A nanobody against a non-heme iron oxygenase ferredoxin subunit

The starting design is a nanobody that lies along an exposed strand and acidic loop of a non-heme iron oxygenase ferredoxin subunit from Anaerolineae. All structures and binding outcomes here are computed predictions, with nothing measured.

Target: MAKQFVTFCNVDEIAPGQREVFDLDRLSVLVLNVEGQFFAVENMCSHEEYELAEGEVMGCCTLECPKHGATFDMRSGEALTAPAYQPIQVFRTRVVDGELQVELDI

Starting nanobody: QVQLQESGGGLVQAGGSLRLSCKASGIILSLYITTWYRQAPGKERELVALINPKGQPLTVDSVKGRFTISRDNVQNTVYLEMNNLKPEDTAVYYCNAYNRRTKDDYWGQGTQVTVSS

The predicted pose of the binder on its target:
Amino acid sequence: MAKQFVTFCNVDEIAPGQREVFDLDRLSVLVLNVEGQFFAVENMCSHEEYELAEGEVMGCCTLECPKHGATFDMRSGEALTAPAYQPIQVFRTRVVDGELQVELDI
Amino acid sequence: QVQLQESGGGLVQAGGSLRLSCKASGIILSLYITTWYRQAPGKERELVALINPKGQPLTVDSVKGRFTISRDNVQNTVYLEMNNLKPEDTAVYYCNAYNRRTKDDYWGQGTQVTVSS
């Protein structure tokens, strides 16, 4: 299927510093609001099958896996530190008419 | 015994409305991701809408503003309200209940929706 933007929620439902997990049938997406900027990432560490939902955000854009401390760039999905060497999937976000939308290939 | 029973399909003219129901027995739908898929003849099955345990809905762009998914936990039923139907919505609609942790994956038998021009 082609990629398309899908409305996940109203932007006010995820305040700055907050996050939310959106479980889809075959994909879990973690959405984070970091000081007014939205990031959407696959809610699964690439090193081990462990959810990223409780991971620490470091600086503007780095997400740490809570199990083994692997870190990822939330903009690109790139694995930044061991033990992860594979990227995680990241998704484009946008705000249209007060709606937070995430680009999915569904 | 787990069963998902779809109902509410039928023949309708373009611009019309239908409400599909997916009633479950043997499981509690609020513990599952409940998804409506559809499959037209000769096409791949495609996701239309889902509602997760938290009650968050998601609909694909092609039906946004026309279709609404909801769940009634008392009736253990998920609904797909389909408005402003178009001939391209013609398909067999399937209900799926999936739990990502247990890998339980249940399907209904489908209900036909036919939209005439």

Numbering runs sequentially along each chain. From CDR2, the binder's Lys54 and Gln56 engage target Glu20, while Leu50 and Leu58 rest on a hydrophobic patch formed by target Val6, Phe8 and Leu24. The binder's Ile33, Tyr37, Tyr98 and Arg100 gather around the target's Asp23 to Asp25, and framework Lys64 pairs with target Glu99. Every swap is made in the binder and judged against the best design so far, the parent sequence.

Swapping Asn52 to Ser and Gln56 to Asn, both in CDR2, severely compromises predicted affinity. Asn52 only grazes target Phe22 and Asp23, whereas Gln56 hydrogen-bonds to Glu20 and lies against Phe22. The variant has no reliable pose. Shorter side chains may fall short of the target strand, though either swap could be responsible.

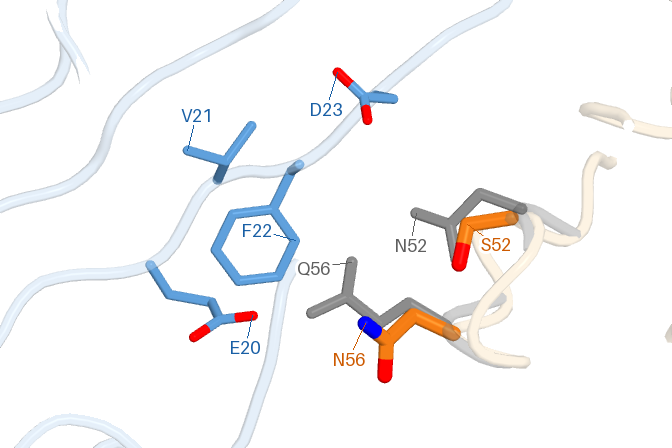
Asn52 to Ser and Gln56 to Asn, overlaid on the earlier pose near target Glu20 to Asp23, with old side chains gray, new ones orange and target residues blue. Each close-up shows one of several predicted models, with close polar atoms joined by dashes; the discussion ignores those that don't recur across predictions.

For Leu31 to Asp in CDR1 with Asp104 to Val in CDR3, the computed verdict is beneficial. Neither position holds a steady target contact before or after, so the contacts do not explain the gain. Both swaps enter the parent sequence.

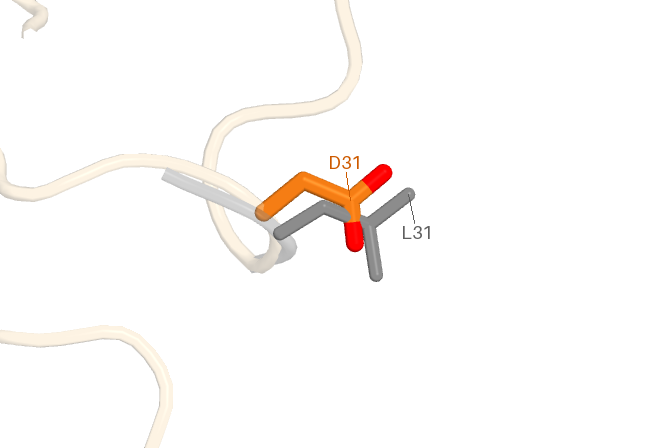
Leu31 to Asp, with no target residue close enough to draw.

With Leu58 to Ala in CDR2 and Asn96 to Asp in CDR3, predicted binding is far weaker than the parent's. Leu58 covers target Val6, Phe8 and Leu24, and Asn96 just brushes Asp25; the variant cannot be placed with confidence. Alanine would leave the patch uncovered and aspartate would put like charges together, so both are plausible causes.

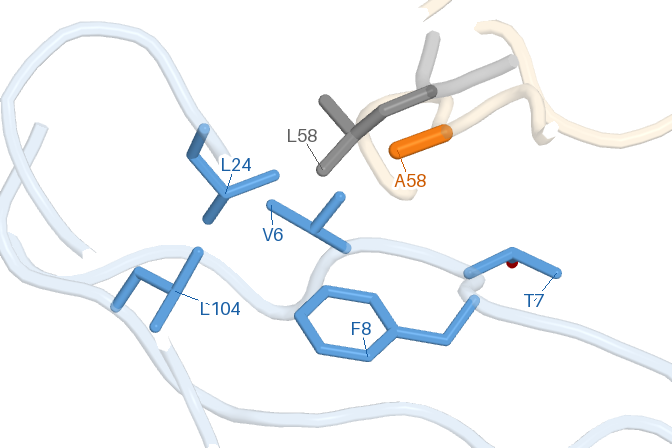
Leu58 to Ala beside target Val6, Thr7, Phe8, Leu24 and Leu104.

After Pro57 to Lys in CDR2, the binder is expected to gain affinity. Proline scarcely reaches target Phe8 and lysine has no lasting contact, but the neighboring Gln56 gains a hydrogen bond to the backbone of target Val21. Removing proline may let the loop settle against the strand. Lys57 is carried forward.

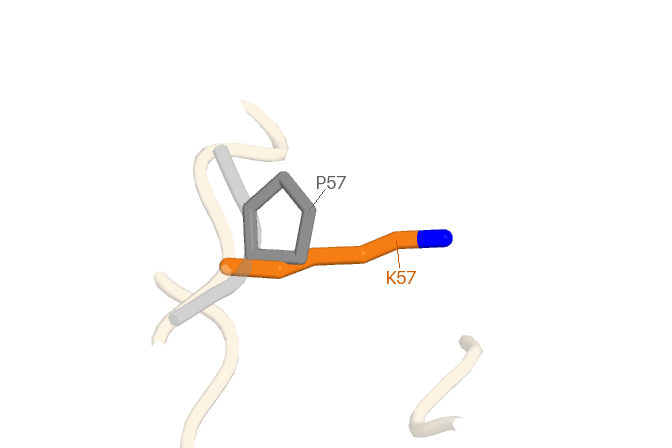
Pro57 to Lys, with no target residue within drawing range.

It would seem that Lys103 to Arg in CDR3 leaves predicted affinity where it was. Arginine forms a salt bridge with target Glu49 where lysine had no steady partner, but an exposed ion pair may barely repay the cost of shedding water. The parent keeps lysine.

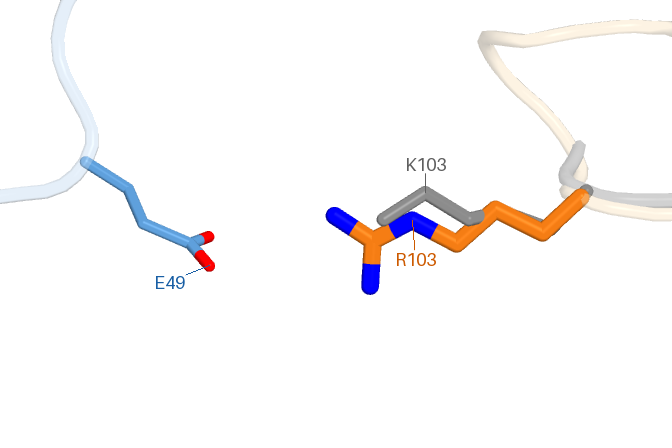
Lys103 to Arg beside target Glu49.

Ile33 to Phe in CDR1, together with Tyr98 to Phe in CDR3, appears detrimental to modelled binding. Position 33 still contacts target Asp23, Leu24 and Asp25, and position 98 still meets Asp25 and Arg26. Elsewhere, the binder's Tyr37 loses its hydrogen bond to Asp25, which Leu50 now touches. Binder Thr59 and Asp61 gain backbone bonds to target Thr7 and Phe5, and Asp61 releases Gln4. The larger ring at 33 may be nudging the interface out of place.

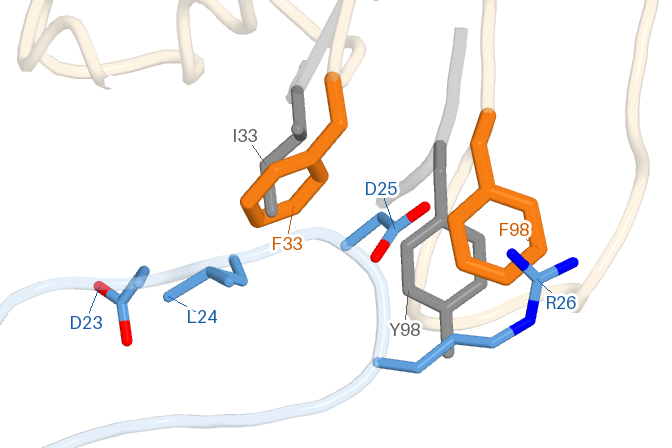
Ile33 to Phe and Tyr98 to Phe around target Asp23 to Arg26.

The Lys54 to Arg swap in CDR2 compromises predicted affinity. Both residues form a salt bridge with target Glu20 and a hydrogen bond to the Val21 backbone, so the contacts leave the loss unexplained. Lysine's compact amine may simply fit better.

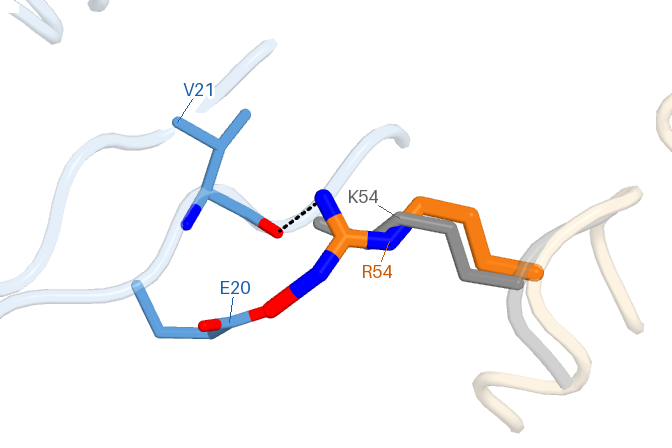
Lys54 to Arg beside target Glu20 and Val21.

For Ile33 to Lys, the computed verdict is strongly detrimental. Isoleucine's packing against target Asp23, Leu24 and Asp25 gives way to no dependable pose. Despite the flanking aspartates, this spot seems to need a snug nonpolar side chain against Leu24.

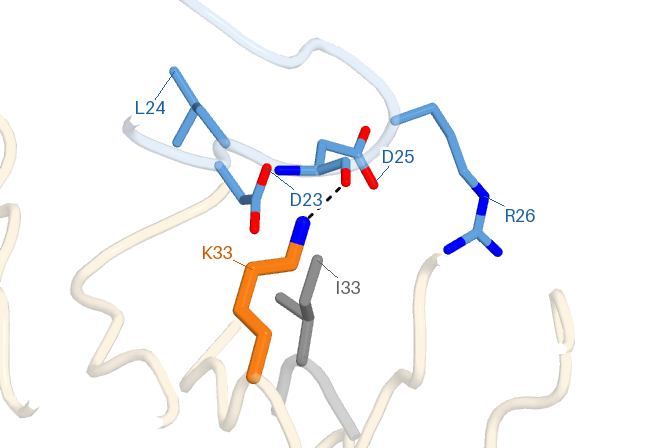
Ile33 to Lys beside target Asp23 to Arg26.

With Tyr98 to Phe and Val104 back to Asp, predicted binding is level with the parent's. Phe98 keeps target Asp25 but loses Arg26, and position 104 stays clear of the target. Unless the swaps offset each other, the tyrosine hydroxyl is dispensable, and the earlier paired results owe more to Phe33 and Asp31. The parent sequence stands.

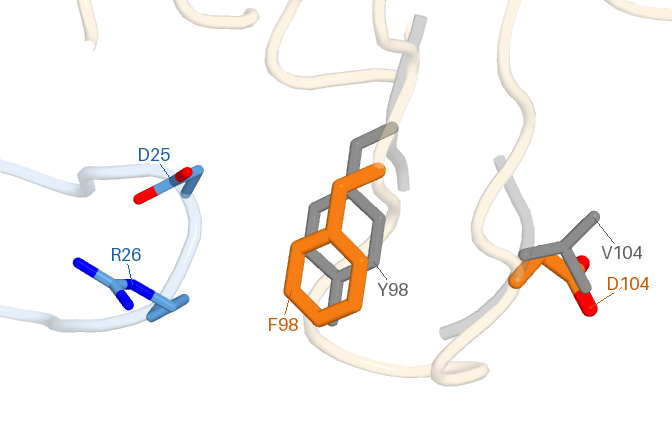
The Tyr98 to Phe and Val104 to Asp variant near target Asp25 and Arg26.

After Ile33 to Ala and, in CDR3, Arg100 to Gln, the binder is expected to lose affinity. Alanine touches only target Asp25, giving up Asp23 and Leu24. Glutamine replaces arginine's packing and salt bridge at Asp23 with a hydrogen bond to the Leu24 backbone. Binder Leu50 again reaches Asp25, and Asp61 trades target Gln4 for Phe5. Lost packing, lost charge or both could account for the drop.

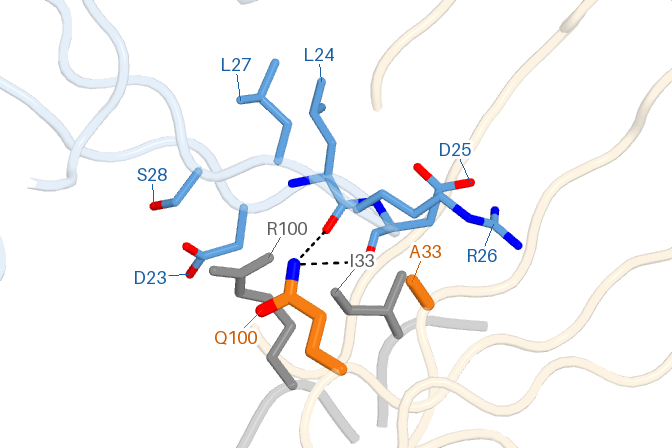
Ile33 to Ala and Arg100 to Gln along target Asp23 to Ser28.

Leu50 to Val with Leu58 to Val, both in CDR2, leaves predicted affinity about unchanged. Val50 still meets target Leu24, while Val58 keeps Val6 and Leu24 and adds Phe8, which Leu58 no longer steadily touches in this parent. Smaller branched side chains apparently cover the patch adequately. The leucines stay.

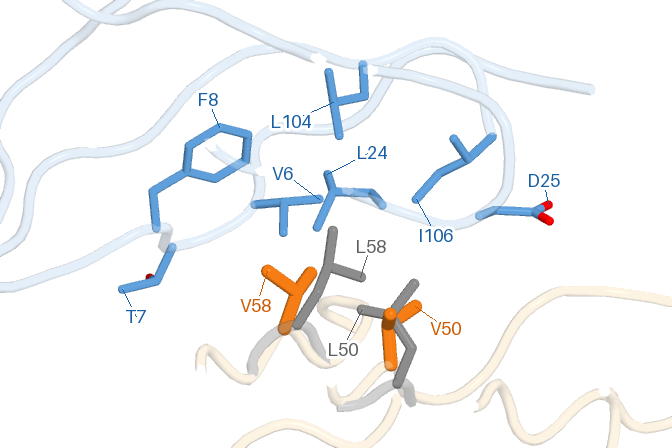
Leu50 to Val and Leu58 to Val near target Val6, Phe8, Leu24 and their neighbors.

Asn52 to Lys appears highly detrimental to modelled binding. In the current parent, asparagine hydrogen-bonds to the backbone of target Asp23; with lysine, no convincing pose emerges. So close to the target's main chain, there is probably room for a short amide but not a long charged group.

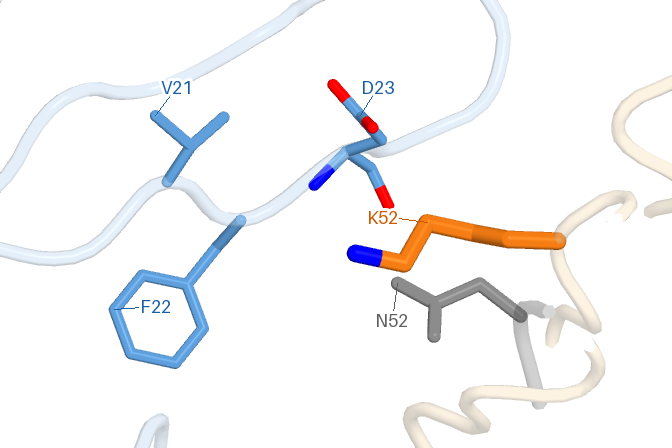
Asn52 to Lys beside target Val21, Phe22 and Asp23.

Swapping Leu58 to Phe and Val104 to Ala compromises predicted affinity. The ring keeps target Val6 and Leu24 and adds Phe8 and Phe22, but the binder's Gln56 loses its bond to Glu20 and Asp61 its bond to Gln4. Position 104 remains out of contact, so the likelier cause is aromatic bulk displacing polar interactions.

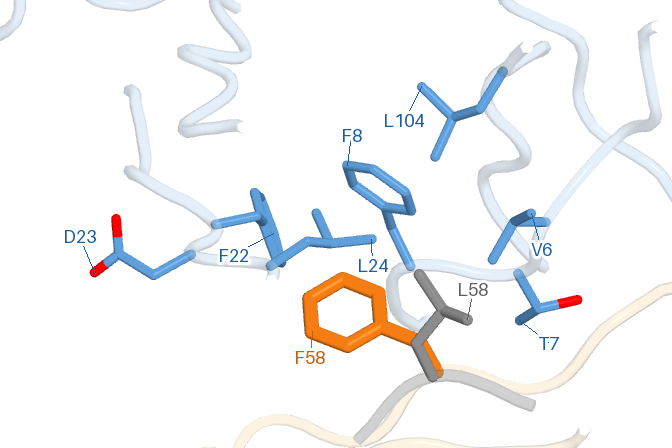
Leu58 to Phe among target Val6, Phe8, Phe22, Leu24 and their neighbors.

For Gln56 to Arg with Leu58 to Met, the computed verdict is a large loss. In the parent, Gln56 bonds to target Glu20 and the Val21 backbone while resting on Phe22, and Leu58 contacts Val6 and Leu24. The variant finds no trustworthy pose. Arginine could complement Glu20 in charge yet be too long, though methionine may share the blame.

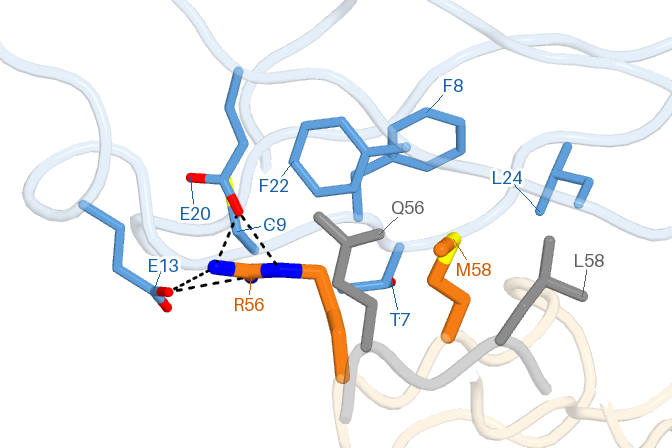
Gln56 to Arg and Leu58 to Met near target Phe8, Glu20, Phe22 and Leu24.

With Ile33 to Arg and Arg100 to Asn, predicted binding falls far below the parent's. No credible pose remains to replace isoleucine's packing on target Asp23 to Asp25 or Arg100's salt bridge with Asp23. This echoes lysine at 33, although the change at 100 may also contribute.

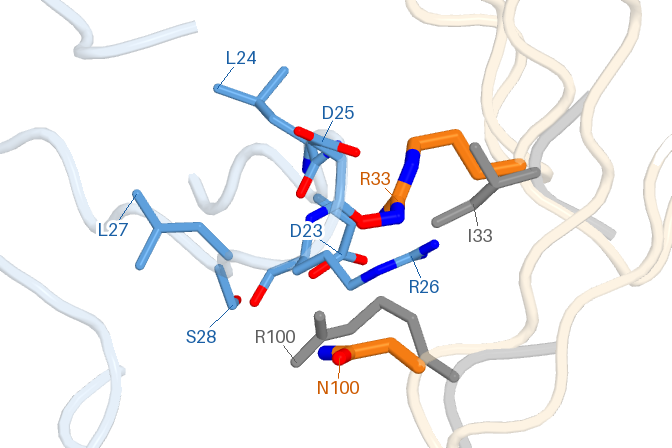
Ile33 to Arg and Arg100 to Asn along target Asp23 to Ser28.

After Gln56 to Ile and Leu58 to Val, the binder is expected to lose much of its affinity. Ile56 lies against target Phe8, Phe22 and Leu24 but cannot make glutamine's hydrogen bonds to Glu20 and Val21. Val58 keeps Val6 and shifts from Leu24 to Ile106, and binder Lys64 loses its salt bridge with target Glu99. Since Val58 was tolerated earlier, losing the amide at 56 is the likelier cause.

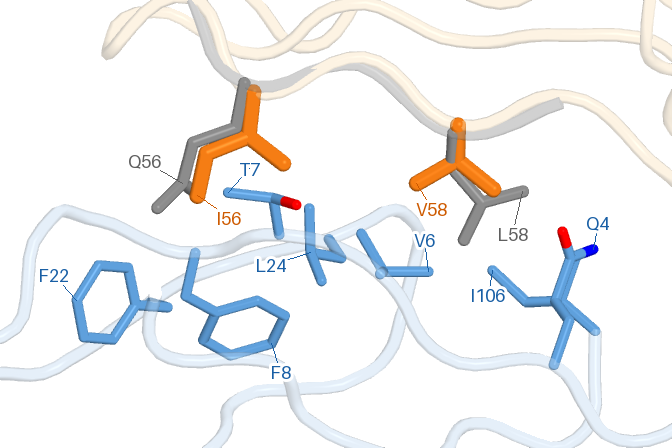
Gln56 to Ile and Leu58 to Val, with the old binder overlaid on the new pose near target Val6, Phe8, Phe22, Leu24 and Ile106.

It would seem that Leu29 to Ser in CDR1 with Pro53 to Thr in CDR2 leaves predicted affinity higher. Neither position steadily touches the target before or after. The binder's Thr59 and Asp61 gain backbone hydrogen bonds with target Thr7 and Phe5, and Asp61 also packs against Phe5 while releasing Gln4; Ile33 lets go of Asp25. A more relaxed CDR2 may favor this strand-like pairing, but the same backbone bonds appeared in a weaker variant, so they cannot be the whole explanation. Both swaps are kept.

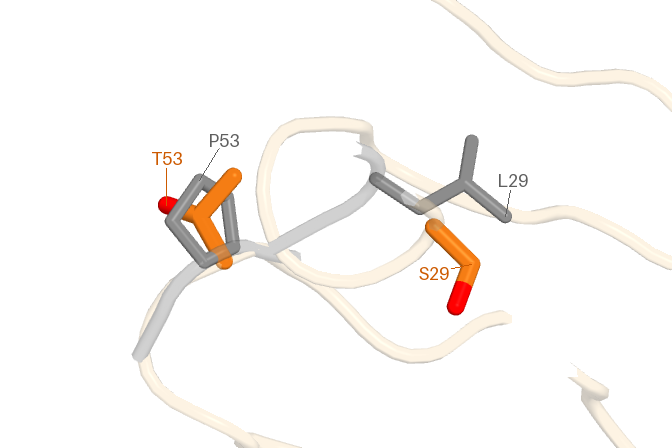
Leu29 to Ser and Pro53 to Thr, with no target residue near enough to show.

This variant is the best overall, with a confidently modelled interface and predicted binding far better than at the start. It carries Ser29, Asp31, Thr53, Lys57 and Val104, none in steady contact with the target.

Final nanobody: QVQLQESGGGLVQAGGSLRLSCKASGIISSDYITTWYRQAPGKERELVALINTKGQKLTVDSVKGRFTISRDNVQNTVYLEMNNLKPEDTAVYYCNAYNRRTKVDYWGQGTQVTVSS

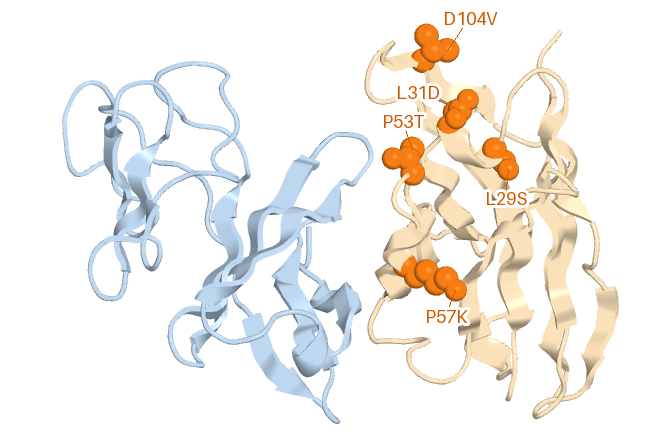
The final complex, with the target pale blue, the binder pale orange and side chains that differ from the start as orange spheres.

The predictions favor a binder that reads the target's Glu20 to Asp23 strand with precisely sized polar groups: asparagine at 52, lysine at 54 and glutamine at 56. Around target Leu24 and the Val6 and Phe8 patch, they favor branched aliphatic side chains, with isoleucine at 33 and leucine or valine at 50 and 58. An aromatic ring at 98 and arginine at 100 suit the acidic loop, though Arg100 is never changed alone and ends up bonding to the backbone of target Leu24 and Asp25. At the other edge of the final interface, binder Thr59 and Asp61 pair with the target's first strand, Asp61 also engages target Arg94 and Gln101, and Lys64 meets target Asp97 and Glu99.

The predictions argue against long positive side chains at 33 or 52 however acidic the surroundings, against arginine at 54 and, less directly, against aromatic bulk at 33 or 58 or any loss of the amide's reach at 56. They favor preserving the contact residues and adjusting the loops around them, including replacing the CDR2 prolines.